Changing a minibinder against a pyridoxamine 5'-phosphate oxidase domain protein

The target is pyridoxamine 5'-phosphate oxidase N-terminal domain-containing protein.

Target sequence: MTGNDERREALLRLLTEVDGGVLVTLKKDGRPQLSNVNHAYDPDQRLIRVSITDDRAKTRNLRRDPRAAYHVTSADRWSWTVAEGTAELTPVATDPHDDTVRELVDLYRAVRGEHPDWDDFRAAMVRDRRLVLRLPVEHVYGQPAAGPRPAPAKPSGEREGDA

Starting binder sequence: GKETKEEKLERLFSKEQLDKIVDFLYKSFSKEGAEYFSEDNEPPAYVFSLLITEVGIDKEAYKAARKVFDILEESDREYSKEEIRKLIIEKLN

Modelled complex:
Amino acid sequence: MTGNDERREALLRLLTEVDGGVLVTLKKDGRPQLSNVNHAYDPDQRLIRVSITDDRAKTRNLRRDPRAAYHVTSADRWSWTVAEGTAELTPVATDPHDDTVRELVDLYRAVRGEHPDWDDFRAAMVRDRRLVLRLPVEHVYGQPAAGPRPAPAKPSGEREGDA
Amino acid sequence: GKETKEEKLERLFSKEQLDKIVDFLYKSFSKEGAEYFSEDNEPPAYVFSLLITEVGIDKEAYKAARKVFDILEESDREYSKEEIRKLIIEKLN
């Protein structure tokens, strides 16, 4: 495994370690639109999935221009990853047992776990006209957490009472 | 003997679970409460599902809480946390 491969894998790993980030889509005039979303990441397929609704600006933007970026950050903000790709959208949910709703159930389970009433959840996906954004990761950049970083300098008179 | 509504409430919800659900419903549908939370562009029912899955109640408890969600979503008035708790108890049948 080369050093570039190790860096790439470290950047991709952050997509698994967090379940939310900022989705960036392009408005008609080319200005970015940013929104907070939750995601699931499939490391085998290198695929980010996000549940979205047919009538939202991000969805209209992606239908016009499928280029998207997805930014995630660690809690301490010392590592961050931007994934770039060409978005693919499933059909809008139209039946509680169609393939889109099946994917939405799988995505919800991955992000949150078991819904107490899957029949009601499936009906809601159709009612809300929900669909899945699939973002294959074509390019990544950022700052991985893999290497050591310099510790902050300790002041004279070190304090040990924090535990 | 037949289970009272109070006994059913205690069987279906821990105090912590019930408190979290009541707090969410209050904040989501109260002008005063809503001022303290960022508006989420997700449909309110979807955000409710996220909360319910997090707190971990079963289907019977969910159905009662969901009926109250629907009442509050369609209502023109604001409900206090105490009123919301009472509504959940009423919907356990």
């Amino acid at each position: 495994m080369t050093g570039n491969d190790e860096r790439r894998e470290a950047l991709l790993r952050l997509l698994t370690e967090v379940d939310g980030g900022v989705l960036v889509t392009l408005k008609k005039d080319g200005r970015p639109q940013l929104s907070n979303v939750n995601h699931a990441y499939d490391p085998d397929q290198r695929l980010i999935r996000v549940s979205i609704t047919d009538d939202r600006a991000k969805t209209r933007n992606l239908r016009r221009d499928p280029r998207a970026a997805y930014h995630v950050t660690s809690a301490d903000r010392w590592s961050w990853t931007v994934a770039e790709g060409t978005a693919e959208l499933t059909p809008v949910a139209t039946d509680p047992h169609d393939d889109t709703v099946r994917e939405l159930v799988d995505l919800y389970r991955a992000v949150r776990g078991e819904h107490p009433d899957w029949d009601d959840f499936r009906a809601a996906m159709v009612r809300d006209r929900r669909l899945v954004l699939r973002l294959p990761v074509e390019h990544v950049y950022g700052q991985p957490a893999a290497g050591p970083r310099p510790a902050p300098a300790k002041p004279s008179g070190e304090r040990e009472g924090d535990a | 003997g037949k289970e009272t509504k109070e006994e059913k409430l205690e069987r279906l919800f821990s105090k912590e679970q019930l408190d979290k659900i009541v707090d969410f419903l209050y904040k989501s549908f109260s002008k005063e409460g809503a001022e303290y939370f960022s508006e989420d562009n997700e449909p309110p029912a979807y955000v409710f599902s996220l909360l319910i899955t997090e707190v971990g109640i079963d289907k019977e408890a969910y159905k009662a809480a969901r009926k109250v969600f629907d009442i509050l979503e369609e209502s023109d008035r604001e409900y206090s946390k105490e009123e919301i708790r009472k509504l959940i108890i009423e919907k356990l049948n």

All structures and binding effects described here are computed, and none has been measured.

The first variant makes the change S49T in helix 4 of the starting binder, which serves as the parent until a variant improves on it. Ser49 rests against target Tyr108, hydrogen-bonds to it through the backbone, and also hydrogen-bonds to target His115. Predicted binding is reduced, so serine stays. The variant cannot be placed reliably on the target, but threonine's extra methyl group may crowd a close-fitting spot.

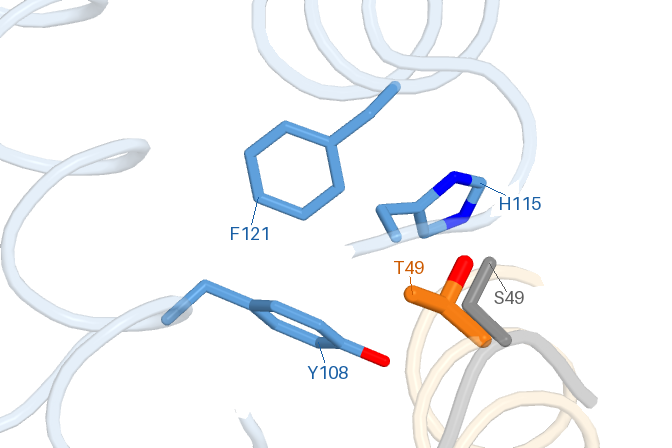
S49T is shown with the old side chain in gray, the new one in orange, and target Tyr108, His115 and Phe121 in blue. Throughout, dashed lines are the polar contacts of just the one model drawn; some don't hold up in repeat predictions, and the text doesn't count them.

Y46F removes the hydroxyl from binder Tyr46, a helix 4 residue lying against target Tyr108, Met125 and Arg130. Predicted affinity decreases, and the parent stands. The new contacts are uncertain. Since phenylalanine keeps the ring, the hydroxyl probably contributes, perhaps by suiting the polar surroundings of Arg130.

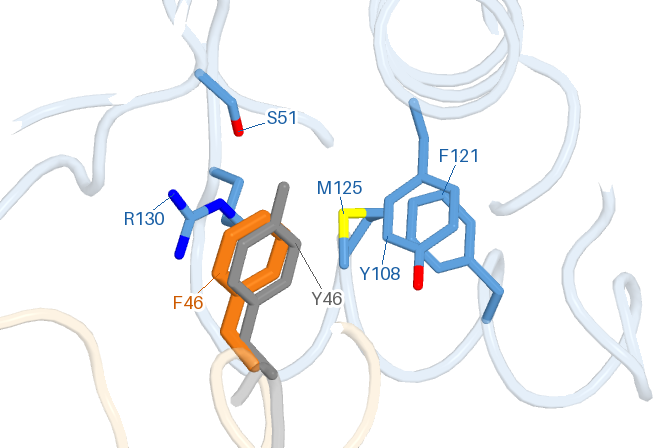
Y46F is shown with target Ser51, Tyr108, Met125 and Arg130.

Y46S and T53A together shrink two helix 4 side chains. Besides the Tyr46 ring, they remove the hydroxyl of binder Thr53, a residue that hydrogen-bonds to target Tyr108 and touches both it and Arg112. Predicted binding is greatly reduced, and the pair is dropped. No dependable bound structure emerges. Lost packing around Tyr108 is a likely cause, though the cost cannot be divided between the changes.

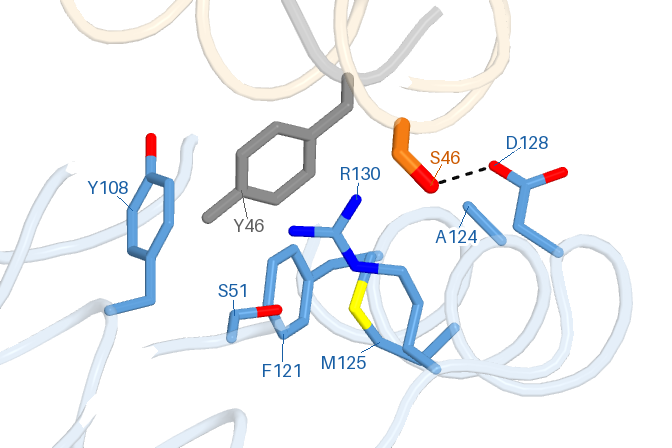
Y46S appears among target Tyr108, Phe121, Met125 and Arg130.

In helix 5, Y62K replaces a tyrosine that lies across target His115, Pro116, Asp117 and Asp120 and hydrogen-bonds to Asp120. The result is a large decrease in predicted affinity, so Tyr62 is kept. The variant's placement is unclear. Lysine might seem to suit two aspartates, but a flexible chain probably cannot cover this loop as a flat ring does.

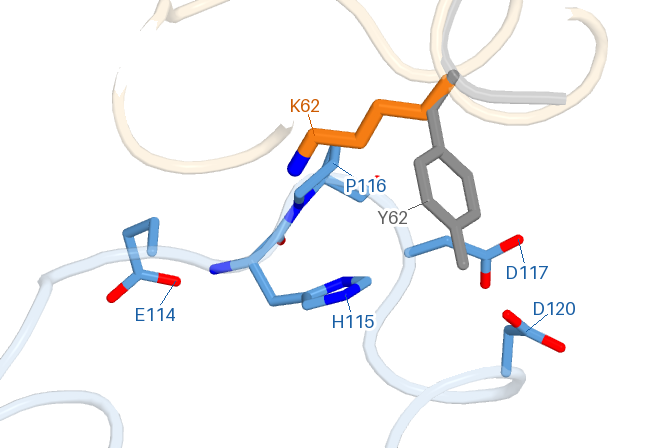
Y62K is laid onto the parent's pose beside target His115, Pro116, Asp117 and Asp120.

E42Q neutralizes a binder loop glutamate that forms a salt bridge with target Arg130. Predicted binding is reduced, and the change is discarded. The model gives no trustworthy contacts, but glutamine is nearly the same size as glutamate, which points to the charge as what matters.

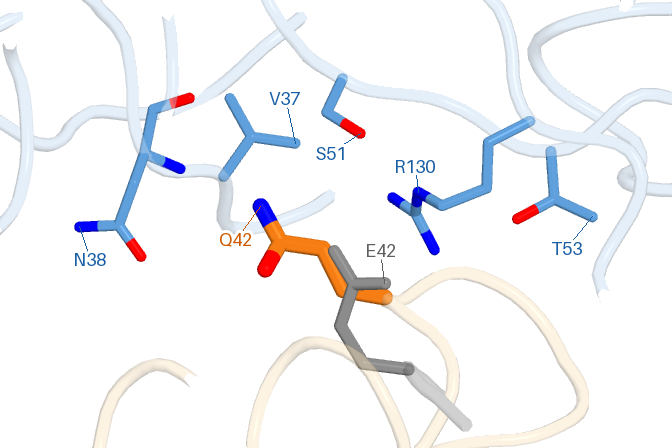
E42Q is shown near target Asn38, Ser51, Thr53 and Arg130.

I52V trims one carbon from a helix 4 side chain touching target Pro116. Predicted affinity increases greatly, and this variant becomes the parent. Val52 touches the same proline, so the contacts do not explain the gain. The smaller side chain may simply let the helix settle more comfortably against the target loop.

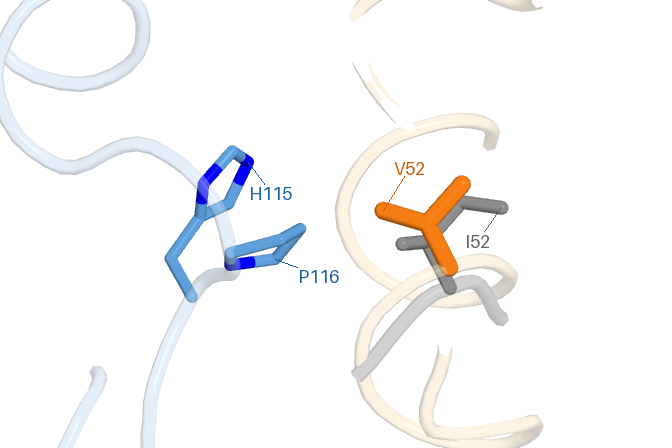
I52V is shown beside target His115 and Pro116.

At the same position, V52L exchanges the valine on target Pro116 for leucine. Predicted binding is reduced, so valine carries forward. Leu52 makes no lasting contact with the target. With isoleucine and leucine both behind valine, the site seems to prefer a short side chain that branches near the backbone.

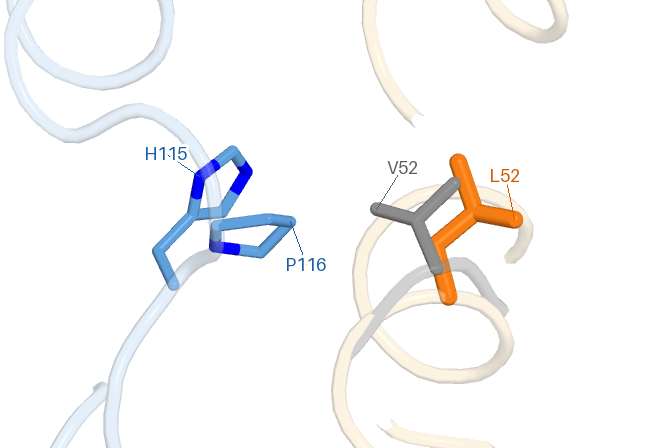
V52L is shown beside target His115 and Pro116.

Y62R puts arginine in place of the binder tyrosine covering target His115, Pro116, Asp117 and Asp120. Predicted affinity decreases sharply, and the parent is retained. There is no reliable picture of the complex. As with lysine, a positive charge appears to be a poor substitute for tyrosine's ring and hydroxyl.

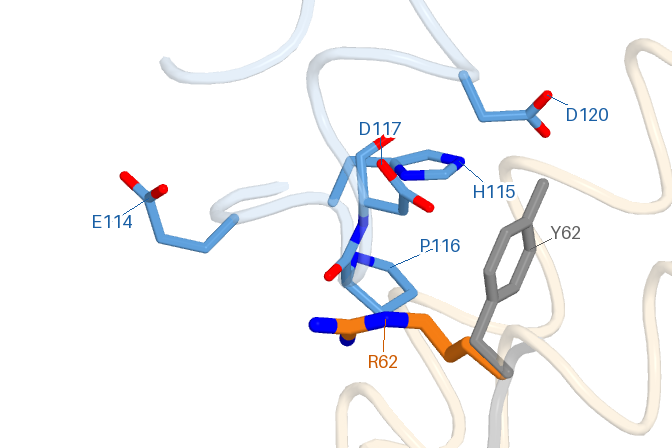
Y62R is laid onto the parent's pose near target His115, Pro116, Asp117 and Asp120.

K59V and R66Y remove two positive charges from helix 5. Lys59 touches target Asp117, while Arg66 forms a salt bridge with target Asp120 and sits near the similarly charged target Arg127. Predicted binding is much reduced, and neither change is kept. The bound arrangement is uncertain. Losing attraction to the aspartates may outweigh any relief from repulsion, although neither change is tested alone.

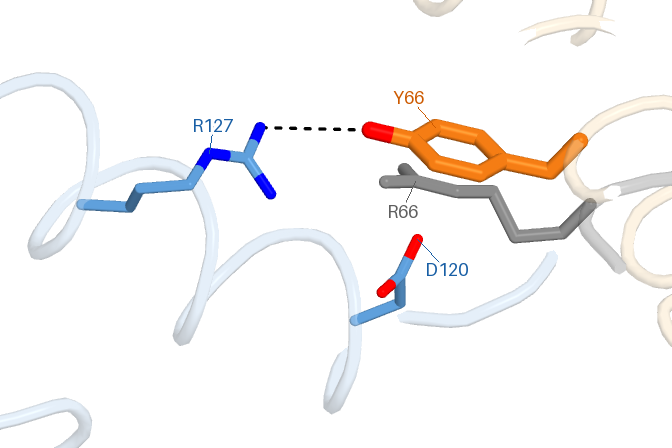
R66Y is shown with target Asp120 and Arg127.

P43K replaces a binder loop proline that only grazes target Arg56, Asp128 and Arg130. Predicted binding is improved, making this the new parent. Lys43 forms a salt bridge with target Asp55 and lies against target Thr53, Arg56 and Asp128, despite sharing Arg56's charge. Binder Asp40 gains a hydrogen bond to target Gln33, plus a backbone hydrogen bond and a salt bridge to target Lys58, while binder Glu39 loses a backbone hydrogen bond to Arg56. The benefit probably comes from both the lysine and an adjustment of its loop.

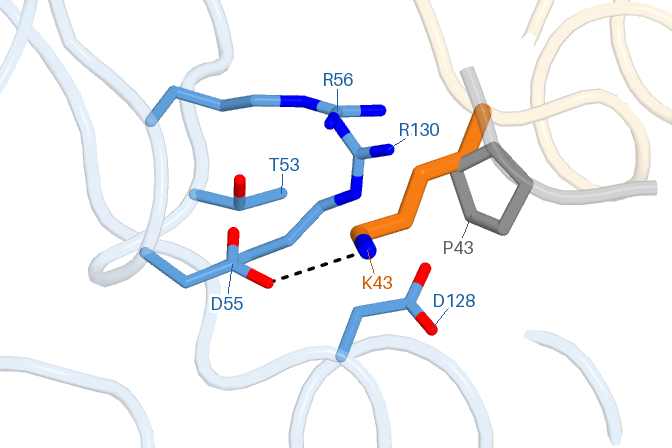
P43K appears among target Thr53, Asp55, Arg56, Asp128 and Arg130.

E42D shortens the acid paired with target Arg130, and in the same variant S49G removes the side chain that meets target Tyr108 and His115. Predicted affinity decreases, leaving the parent in place. Asp42 keeps the salt bridge, while Gly49 keeps only the backbone hydrogen bond to Tyr108. Binder Glu39 gains a salt bridge with target Arg60. However, binder Asp40 loses its bridge to target Lys58, binder Tyr46 leaves target Phe121, and binder Thr53 loses a hydrogen bond to the backbone of target Glu114. These losses may explain the result, but this variant cannot show which change is responsible.

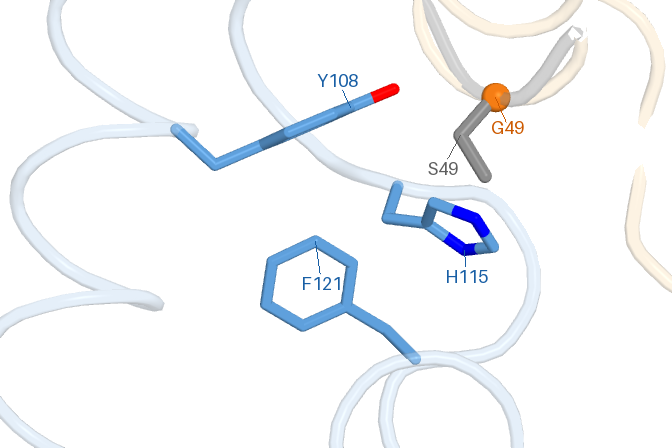
S49G is shown with target Tyr108, His115 and Phe121.

E42I and R66W put hydrophobic side chains where the binder forms salt bridges with target Arg130 and Asp120. Predicted binding is strongly reduced, and both are rejected. The model finds no convincing placement. Neither new residue can pair with a charge, which plausibly accounts for their combined cost.

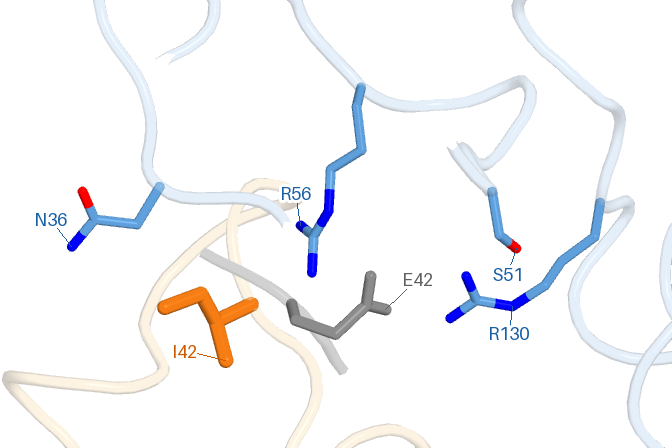
E42I is laid onto the parent's pose near target Ser51, Arg56 and Arg130.

E42D now comes alone, again shortening the binder's partner for target Arg130. Predicted affinity decreases, so Glu42 stays. The salt bridge survives, but binder Thr53 again loses its hydrogen bond to the backbone of target Glu114. Length seems to matter as well as charge: a shorter acid may have to shift the binder to reach the arginine. This change could account for the earlier result with S49G.

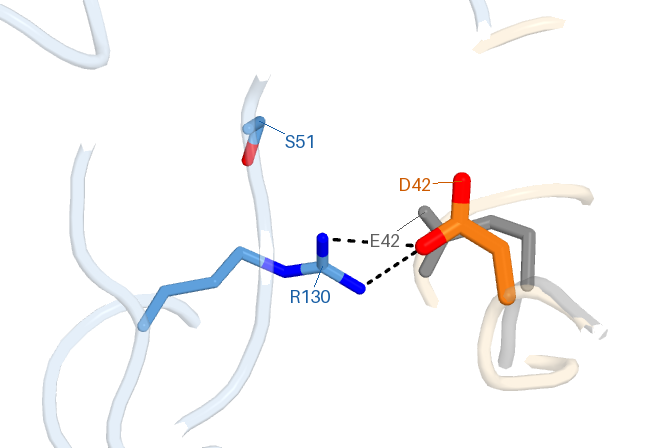
E42D is shown beside target Ser51 and Arg130.

A45L and S49G alter neighboring turns of helix 4. Ala45 has no consistent contact with the target, whereas Ser49 meets target Tyr108 and His115. Predicted binding is improved, and both changes enter the parent. Leu45 reaches target Ala124 and Arg127, while Gly49 retains just the backbone hydrogen bond to Tyr108. Binder Phe37 gains a backbone hydrogen bond to target Arg56, and binder Glu73 a salt bridge with Arg127, though binder Tyr46 loses touch with target Phe121. Leucine's added packing is a plausible contributor, but it is never tested without the glycine, so the credit belongs to the pair.

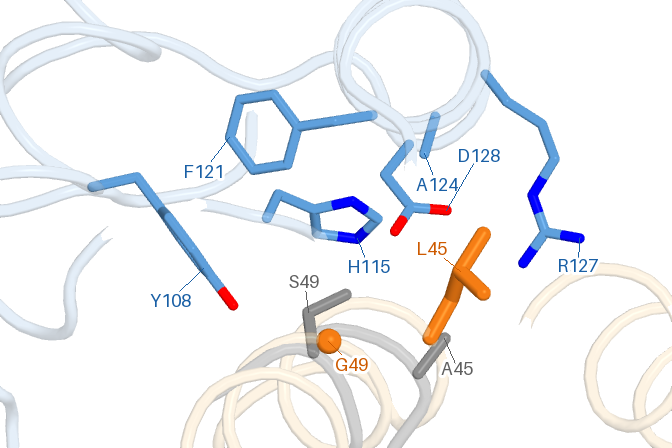
S49G and A45L are shown with target Tyr108, His115, Ala124 and Arg127.

I57V shortens a binder loop residue that just brushes target Pro116. Predicted binding is essentially unchanged, and the parent keeps Ile57. Valine makes the same faint contact, which suggests that the missing carbon does little at the interface.

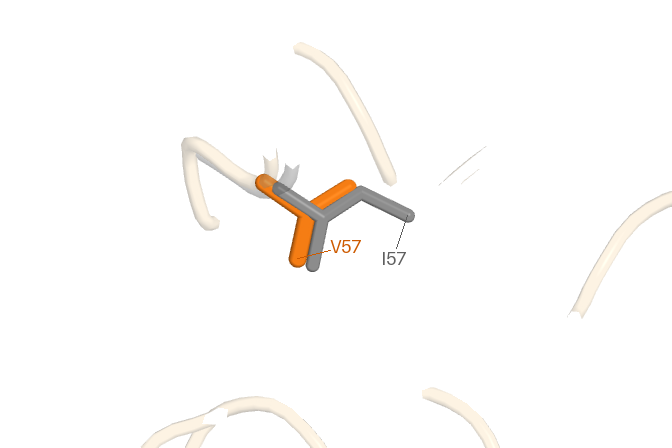
I57V is shown with no target residue near enough to draw.

E54I makes a hydrophobic residue of a helix 4 glutamate that scarcely reaches target Arg112. Predicted affinity decreases, so the change is left out. Ile54 does rest against Arg112, but binder Thr53 loses contact with target Gly113. The new packing may not repay that loss and the removal of a negative charge near the arginine.

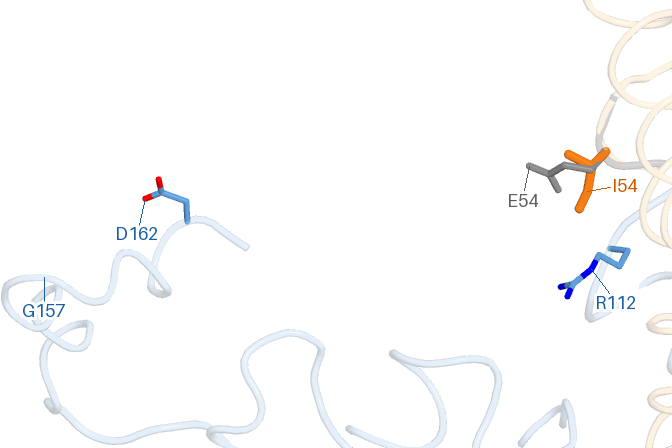
E54I is shown with target Arg112, Gly157 and Asp162.

The best design overall carries P43K, A45L, S49G and I52V, and its predicted binding is greatly improved over the start.

Final binder sequence: GKETKEEKLERLFSKEQLDKIVDFLYKSFSKEGAEYFSEDNEKPLYVFGLLVTEVGIDKEAYKAARKVFDILEESDREYSKEEIRKLIIEKLN

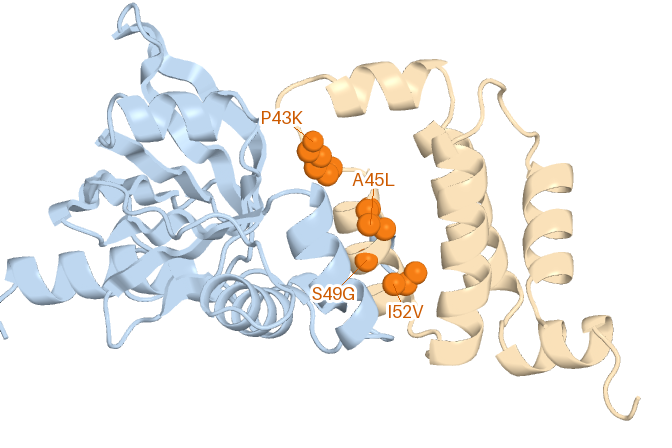
The final complex shows the target in pale blue and the binder in pale orange, with side chains that differ from the start as orange spheres.

Against this target, the predictions favor a binder helix laid over target Tyr108, held by binder Tyr46, Leu50 and Thr53 and the backbone of position 49. Position 46 does best with tyrosine's ring and hydroxyl together, and position 52 with a compact valine against target Pro116. Leucine at 45, reaching target Ala124 and Arg127, is favored in combination with glycine at 49. On helix 5, the preferred cover for the target's His115 to Asp120 stretch is Tyr62.

Around this core, the predictions favor matched charges: a full-length glutamate at binder position 42 for target Arg130, lysine at 43 for target Asp55, and, on the evidence of paired changes only, Lys59 and Arg66 facing target Asp117 and Asp120. Binder Asp40 and Glu73 add modelled salt bridges to target Lys58 and Arg127. The predictions argue against threonine at 49, isoleucine or leucine at 52, lysine or arginine at 62, a shortened or neutral residue at 42, and hydrophobic replacements for charged residues that face an opposite charge.